# Edits to a minibinder against an antitoxin SocA-like Panacea domain-containing protein

The target was an antitoxin SocA-like Panacea domain-containing protein.

Target sequence: MNSIHDIADYIISRVKSEDNSASLINLKLQKLLYYVQAWSYGINKKPMFTGEFEAWIHGPVNRSIYDRFNATKYLYSEINLDDCINKDVALSPEDAEFVDFILENYLKYSGAELERLSHSETPWVKTRGDLGNNERCDNIISSRLMEEFYGKKWEEINA

Starting binder sequence: MVKVSKLSDEEFESYLEDAKKKMSDEEFYDFVLDNIDEYAKKLRKKGDKKGLKFLDELYDKLF

Here is the predicted structure of the unmutated complex.
């Protein structure tokens, strides 16, 4: 089972090693990690990595990744290759293929666009419940919500 | 259409606060997200860490 930090370093390395001009802000990294996990639940019925996402104001956030960057980065700060713990992280061929598939579909969006997208989707919305948009919480987005919502989306795409 | 990249932090804040008064909550949310990326890009190019901190605080203030 991968750690979320291994997946994060894989993503940073992929984005920054191939095109150093490509933007990857702190906000966007969190959302990409969310979509890797969310679609892994939807498509593969299992997590890609250990760790949970909380339904924060700016969309889904993993607290361990937040803690890793919160001393040196703000929400719209750029993440660079030298921020990796392990630039040479290796994923299994199957896991790398899945992460690359997610990146191919989501890298075109800005961090803010991904935030907007997550705010429109059931897992974040239901986990927020009756909270206002500016009310903070640490409510965990359940694997069941991700599996149901993204699984249904996957079926619709393949129908 | 204002080029937000030319605004100071204070001018950007005023620009968003004025827009908030003229729009529905849904329209304003989209307006902020459309403009904040461009403004943040300027701040990153300048290495303006103080400005990036300001943006985190501003977003929380507006919503």
């Amino acid at each position: 089972m991968n750690s979320i930090h291994d997946i994060a370093d894989y993503i940073i390395s992929r984005v920054k090693s191939e095109d150093n001009s490509a933007s990857l802000i702190n906000l966007k990294l969190q959302k990409l990690l969310y979509y890797v996990q969310a679609w892994s639940y939807g498509i593969n019925k299992k997590p890609m990595f250990t760790g949970e996402f909380e339904a924060w104001i700016h969309g889904p956030v993993n607290r361990s990744i937040y803690d890793r960057f919160n001393a040196t980065k703000y929400l719209y700060s750029e993440i660079n290759l030298d921020d990796c713990i392990n630039k040479d992280v290796a994923l299994s061929p199957e896991d790398a293929e899945f992460v690359d598939f997610i990146l191919e579909n989501y890298l075109k969006y800005s961090g803010a666009e991904l935030e907007r997208l997550s705010h429109s989707e059931t897992p974040w919305v239901k986990t927020r419940g009756d909270l206002g948009n500016n009310e903070r919480c640490d409510n965990i987005i359940s694997s069941r919500l991700m599996e149901e919502f993204y699984g249904k989306k996957w079926e619709e795409i393949n129908a | 259409m204002v080029k937000v990249s030319k605004l100071s932090d204070e001018e950007f804040e005023s620009y968003l606060e004025d827009a908030k008064k003229k729009m529905s909550d849904e329209e304003f949310y989209d307006f902020v997200l459309d403009n904040i990326d461009e403004y943040a890009k300027k701040l990153r190019k300048k290495g303006d860490k103080k400005g990036l901190k300001f943006l985190d605080e501003l977003y929380d203030k507006l919503f």

All structures and changes in binding were predicted by computation, and none was checked experimentally.

## Mutant 1

D34E and D37L altered helix 2 of the starting design, the first parent, where D34 formed a salt bridge with target R116 and D37 hydrogen-bonded to target S110. The mutant ranked far worse and had no reliable pose. Leucine cannot supply that hydrogen bond, and the longer glutamate may have misaligned the bridge.

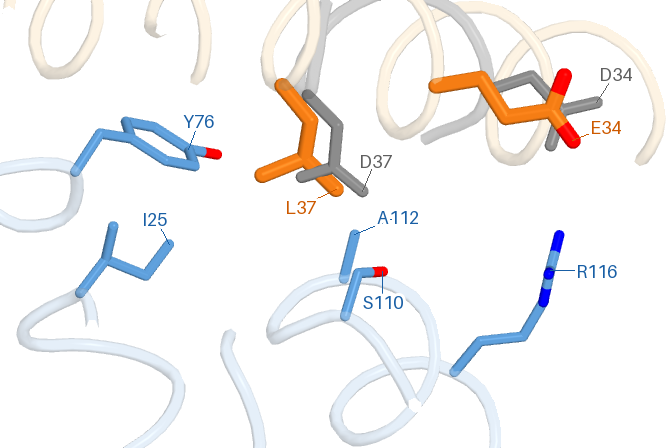
D37L and D34E near target S110 and R116, with old side chains gray, new ones orange and target residues blue. The close-ups each come from a single predicted structure, whose polar contacts are dashed; the text follows the consensus of the predictions, so the two can differ.

## Mutant 2

D25S, F31L and I36Y changed helix 2, where I36 packed against target Y76 and the other two lacked steady contacts. The calculation strongly disfavored the mutant and left its placement uncertain. Tyrosine may have crowded Y76, or the other edits may have disturbed the fold.

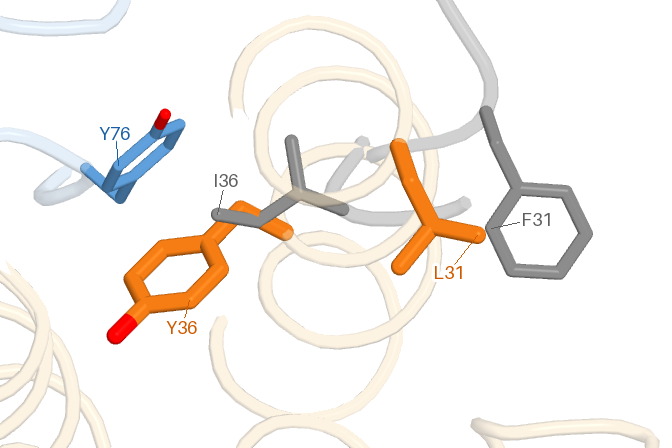
I36Y and F31L with target Y76.

## Mutant 3

R44F, Y59N and F63Q were combined. R44 (helix 2) touched target I25 and S77, hydrogen-bonded to the Y76 backbone and formed a salt bridge with E78. Y59 (helix 3) touched target H58 and hydrogen-bonded to E115, and the backbone of terminal F63 bonded to target N134. Predicted affinity decreased sharply. No dependable pose emerged, possibly because phenylalanine reproduces none of arginine's polar interactions.

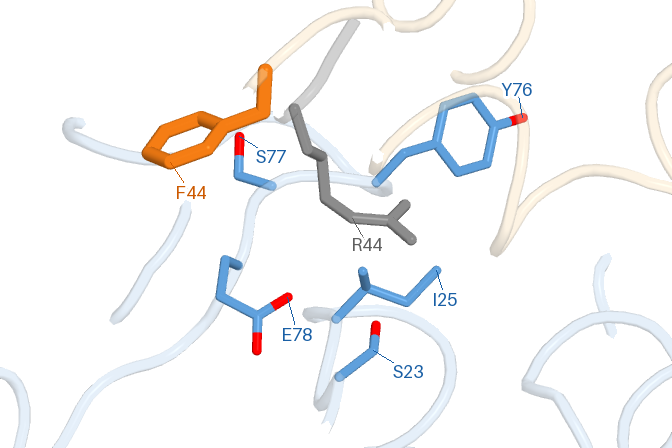
R44F near target I25, Y76 and E78.

## Mutant 4

D37S, R44I and Y59L replaced the polar partners of target S110, E78 and E115, respectively. The predicted effect was strongly negative, with no clear binding mode. Shorter or nonpolar side chains probably could not maintain this network.

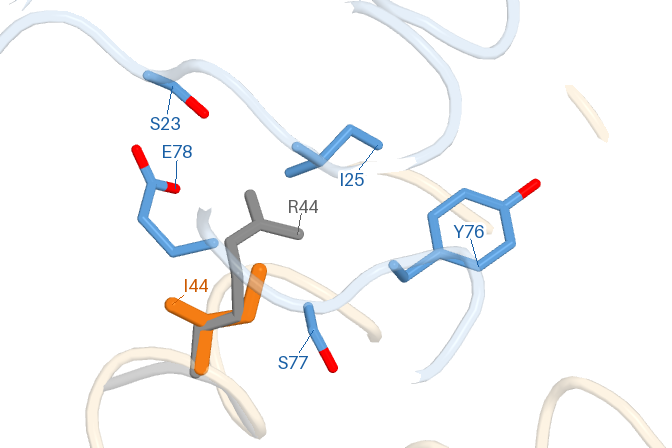
R44I, laid onto the parent's pose, near target Y76 and E78.

## Mutant 5

D34Q, D37W and R44S changed the helix 2 partners of target R116, S110 and E78. This combination ranked far worse and could not be placed reliably. Neutralizing two salt-bridging residues was a plausible cause, as was tryptophan's bulk.

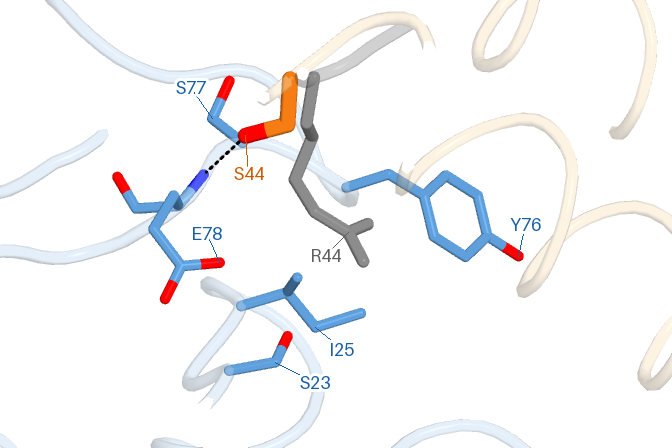
R44S near target I25 and E78.

## Mutant 6

L52W and D56L lay in helix 3. L52 rested against target Y74, Y76 and S77, while D56 touched target Y74 and L75 and hydrogen-bonded to the L75 backbone. The pair was heavily disfavored, and its pose was uncertain. Tryptophan may have been too large, and leucine cannot satisfy a backbone polar group.

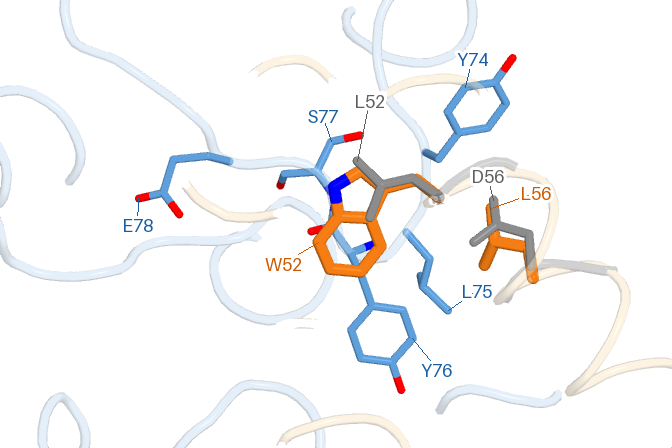
L52W and D56L, laid onto the parent's pose, along target Y74 to E78.

## Mutant 7

L33R replaced a helix 2 leucine lying against target A112 and R116, while D37L and R44K changed the partners of target S110 and E78. Predicted affinity decreased greatly. The interface was unresolved, but the new arginine could have repelled R116.

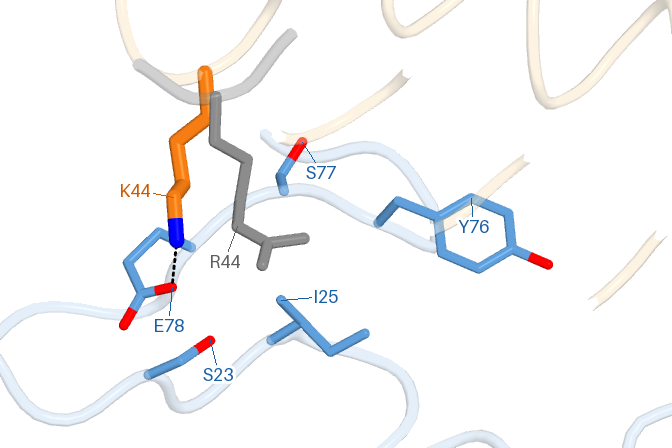
R44K near target Y76 and E78.

## Mutant 8

D30E and R44K preserved charge at the helix 2 salt bridges to target R116 and E78. The mutant ranked far worse, without a trustworthy pose. Charge alone was apparently insufficient: glutamate reaches farther than aspartate, and lysine lacks arginine's flat array of hydrogen-bond donors.

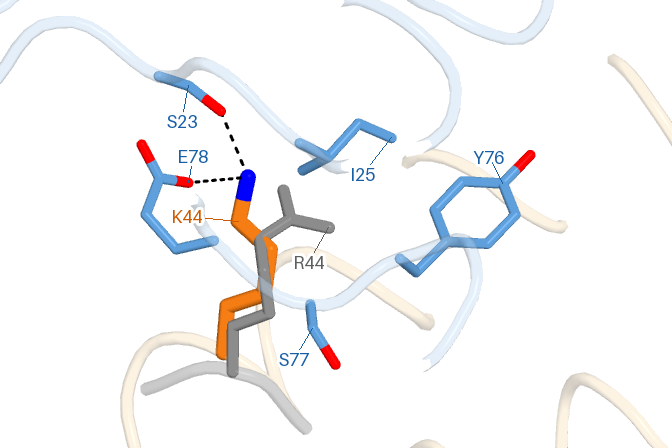
R44K beside target I25, S77 and E78.

## Mutant 9

K53L, D56I and Y59A changed helix 3, where K53 touched target Y74, D56 held the target L75 backbone and Y59 met target H58 and E115. The predicted effect was markedly negative. No credible complex resulted, perhaps because this helix lost both hydrogen bonds and packing.

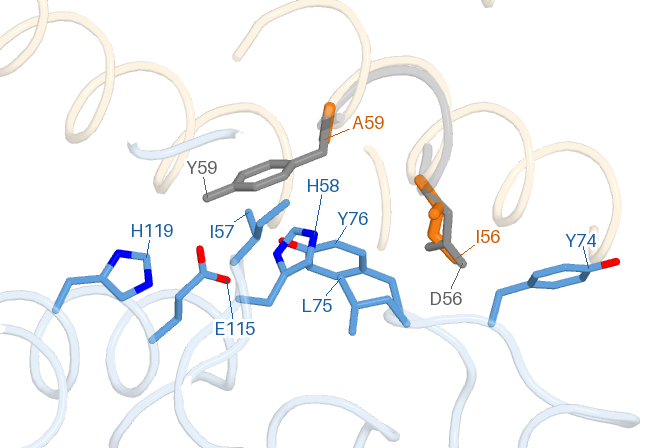
D56I and Y59A, laid onto the parent's pose, near target H58, L75 and E115.

## Mutant 10

K49L and L52V altered helix 3, where K49 only grazed target Y74 and L52 lay against target Y74, Y76 and S77. The calculation strongly disfavored the pair and gave no reliable pose. Valine may have been too short to replace leucine.

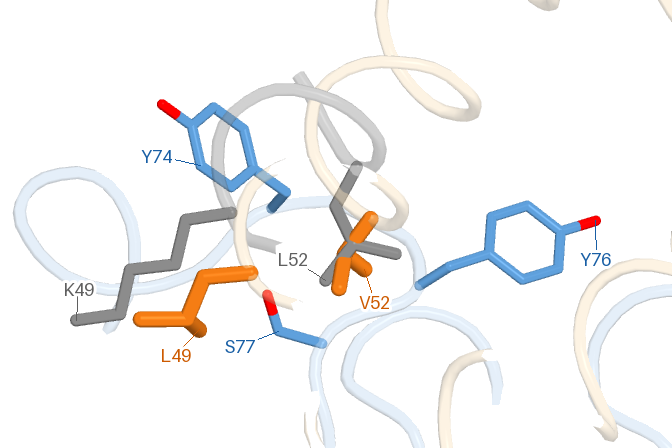
L52V and K49L near target Y74, Y76 and S77.

## Mutant 11

A40Y replaced a helix 2 alanine facing target Y76, and R44N and D56I changed the residues bonded to the target backbone at Y76 and L75. Predicted affinity decreased steeply. The pose was uncertain, with crowding and lost hydrogen bonds both possible causes.

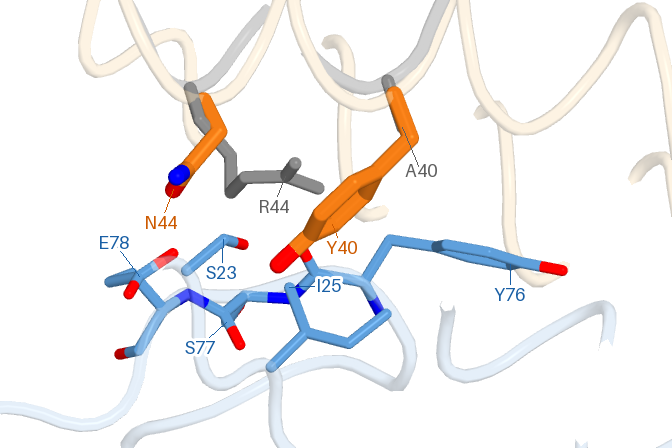
R44N and A40Y, laid onto the parent's pose, near target Y76 and E78.

## Mutant 12

R44V and D60E changed the salt-bridge partners of target E78 and R136, with D60 near the end of helix 3. The mutant ranked far worse and lacked a dependable pose. Valine cannot pair with E78, although glutamate's extra length may also have mattered.

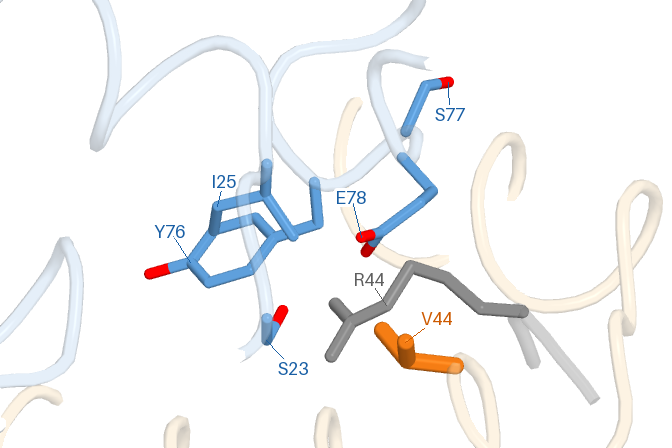
R44V near target I25 and E78.

## Mutant 13

I36M and L52Y replaced two aliphatic residues that met target Y76 from different helices. The predicted effect was strongly negative, and the contacts were unresolved. Longer or bulkier side chains may have fitted poorly around that ring.

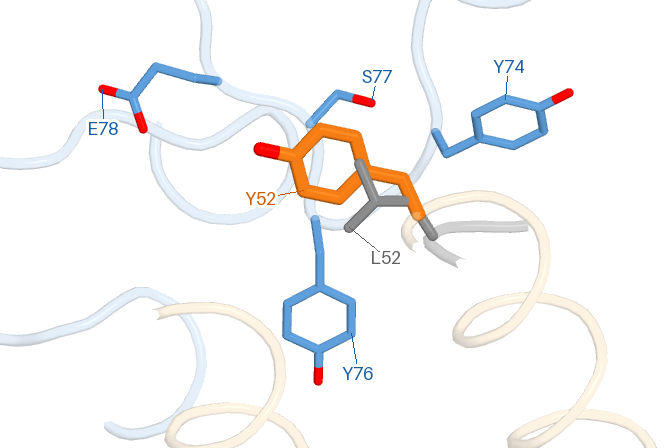
L52Y near target Y74, Y76 and S77.

## Mutant 14

D30N, I36V and K49E were combined. D30 had formed a salt bridge and a backbone hydrogen bond with target R116, I36 had touched target Y76, and K49 had grazed target Y74. The mutant ranked better and became the parent.

N30 hydrogen-bonded to R116, V36 still met Y76, and E49 brushed target Y74 and S77. Binder D37 and Y59 gained packing against target A112 and Y76 but lost their hydrogen bonds to target S110 and E115, and binder R44 left target S77. The smaller valine may have let the helices settle differently, but no edit was tested alone.

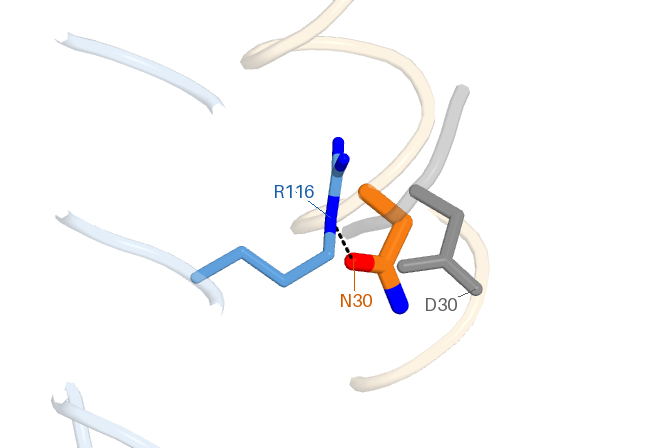
D30N beside target R116.

## Mutant 15

V36Y and D37E replaced residues touching target Y76 and A112, and L55N changed a helix 3 leucine with no steady target contact. The calculation strongly disfavored this mutant.

Y36 still met Y76. E37 touched target I25, Y76 and A112 and hydrogen-bonded to S110 and the G111 and A112 backbone, while N55 grazed Y76. Binder R44 regained target S77, but L52 lost target Y74 and Y59 lost target Y76. The added bonds did not explain the outcome; disturbed packing or a polar residue in the binder's core may have outweighed them.

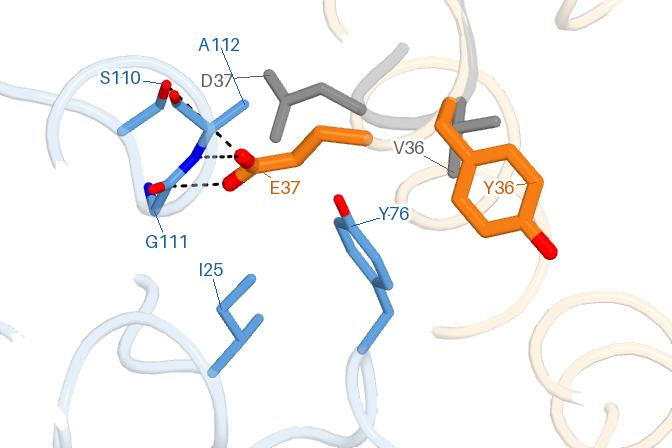
D37E and V36Y near target Y76, S110, G111 and A112.

## Mutant 16

Y29K, V36Y and Y59M were combined. In the parent, Y29 (helix 2) hydrogen-bonded to target E115 and H119, V36 touched target Y76, and Y59 touched target H58 and Y76. Predicted affinity decreased sharply, leaving no reliable pose. Removing two interface rings and adding bulk at position 36 could each have contributed.

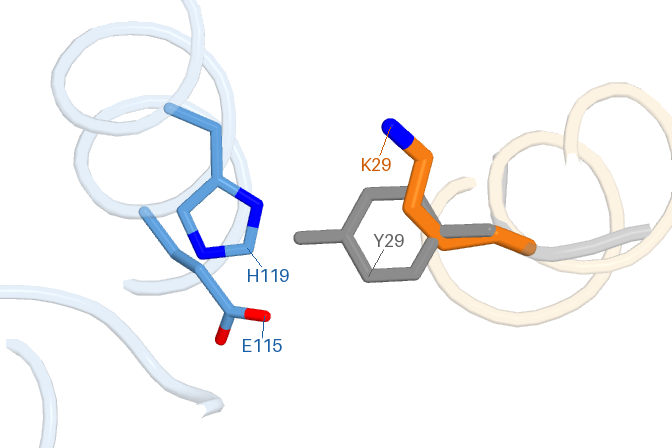
Y29K, laid onto the parent's pose, near target E115 and H119.

## Mutant 17

Y29M, N30R and L52S changed residues contacting, respectively, target E115 and H119, target R116, and the target Y74 to S77 loop. The mutant ranked far worse and could not be placed with confidence. Arginine may have repelled R116, while methionine and serine probably gave up hydrogen bonding and hydrophobic packing, respectively.

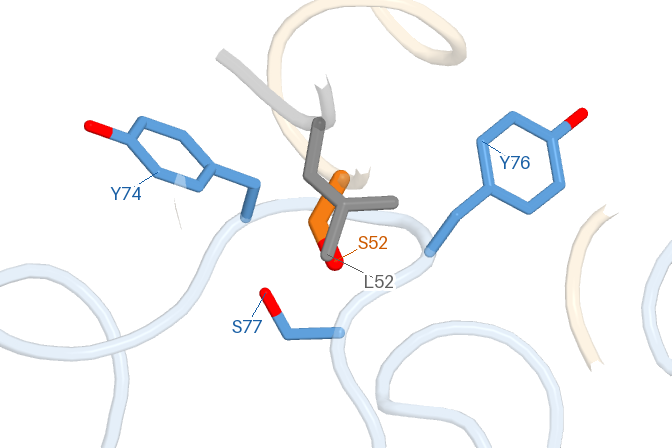
L52S near target Y74, Y76 and S77.

## Mutant 18

V32F changed a helix 2 residue without steady target contacts, and Y59R replaced the ring lying against target H58 and Y76. Predicted affinity increased greatly, and both edits were kept.

R59 retained the H58 contact, hydrogen-bonded to Y76 and formed a salt bridge with target E115, whereas F32 only grazed Y76. Binder L55 now packed against Y76, D37 regained its bond to target S110, and Y29 traded its hydrogen bond with target H119 for one to the target I57 backbone. Charge pairing probably helped, and phenylalanine may have firmed the binder's core, but the two effects were not separated.

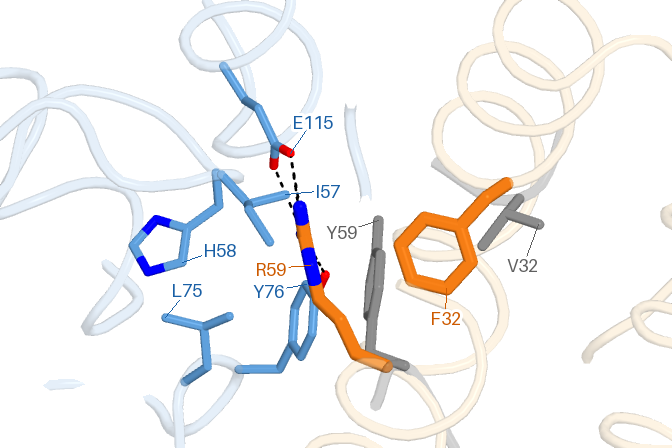
Y59R and V32F near target H58, Y76 and E115.

## Final design and what the predictions favor

Mutant 18, carrying D30N, V32F, I36V, K49E and Y59R, was the best design and ranked far better than the start.

Final binder sequence: MVKVSKLSDEEFESYLEDAKKKMSDEEFYNFFLDNVDEYAKKLRKKGDEKGLKFLDELRDKLF

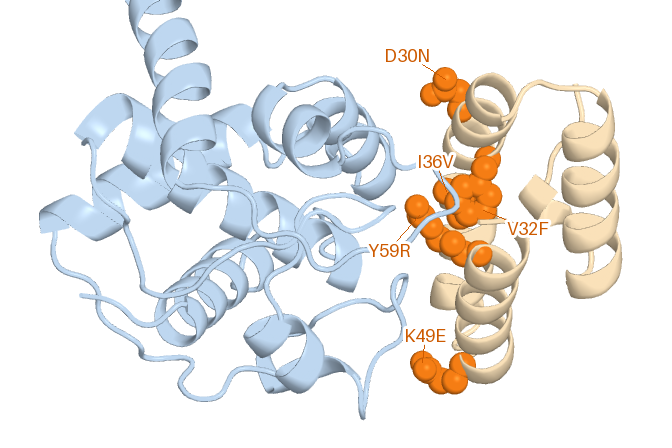
The final complex, with the target pale blue, the binder pale orange and side chains that differ from the start as orange spheres.

Because every mutant combined edits, preferences at single positions are inferences. Around the target Y74 to E78 loop, the predictions favor modest aliphatic side chains on the binder (V36, A40, L52 and L55), with R44 and D56 holding the loop's backbone and R44 pairing with E78. Along target S110 to H119, they favor tyrosine at binder position 29, asparagine at 30, leucine at 33, aspartates at 34 and 37, and arginine at 59 facing E115, accompanied by phenylalanine at 32. Binder D60 adds a salt bridge to target R136.

The predictions disfavor combinations that replace binder R44 (even with lysine), D37, L52 or D56, add bulk at positions 36 or 40, or put positive charge beside target R116. They also suggest that extra hydrogen bonds are a poor trade for hydrophobic packing around the target's two loop tyrosines.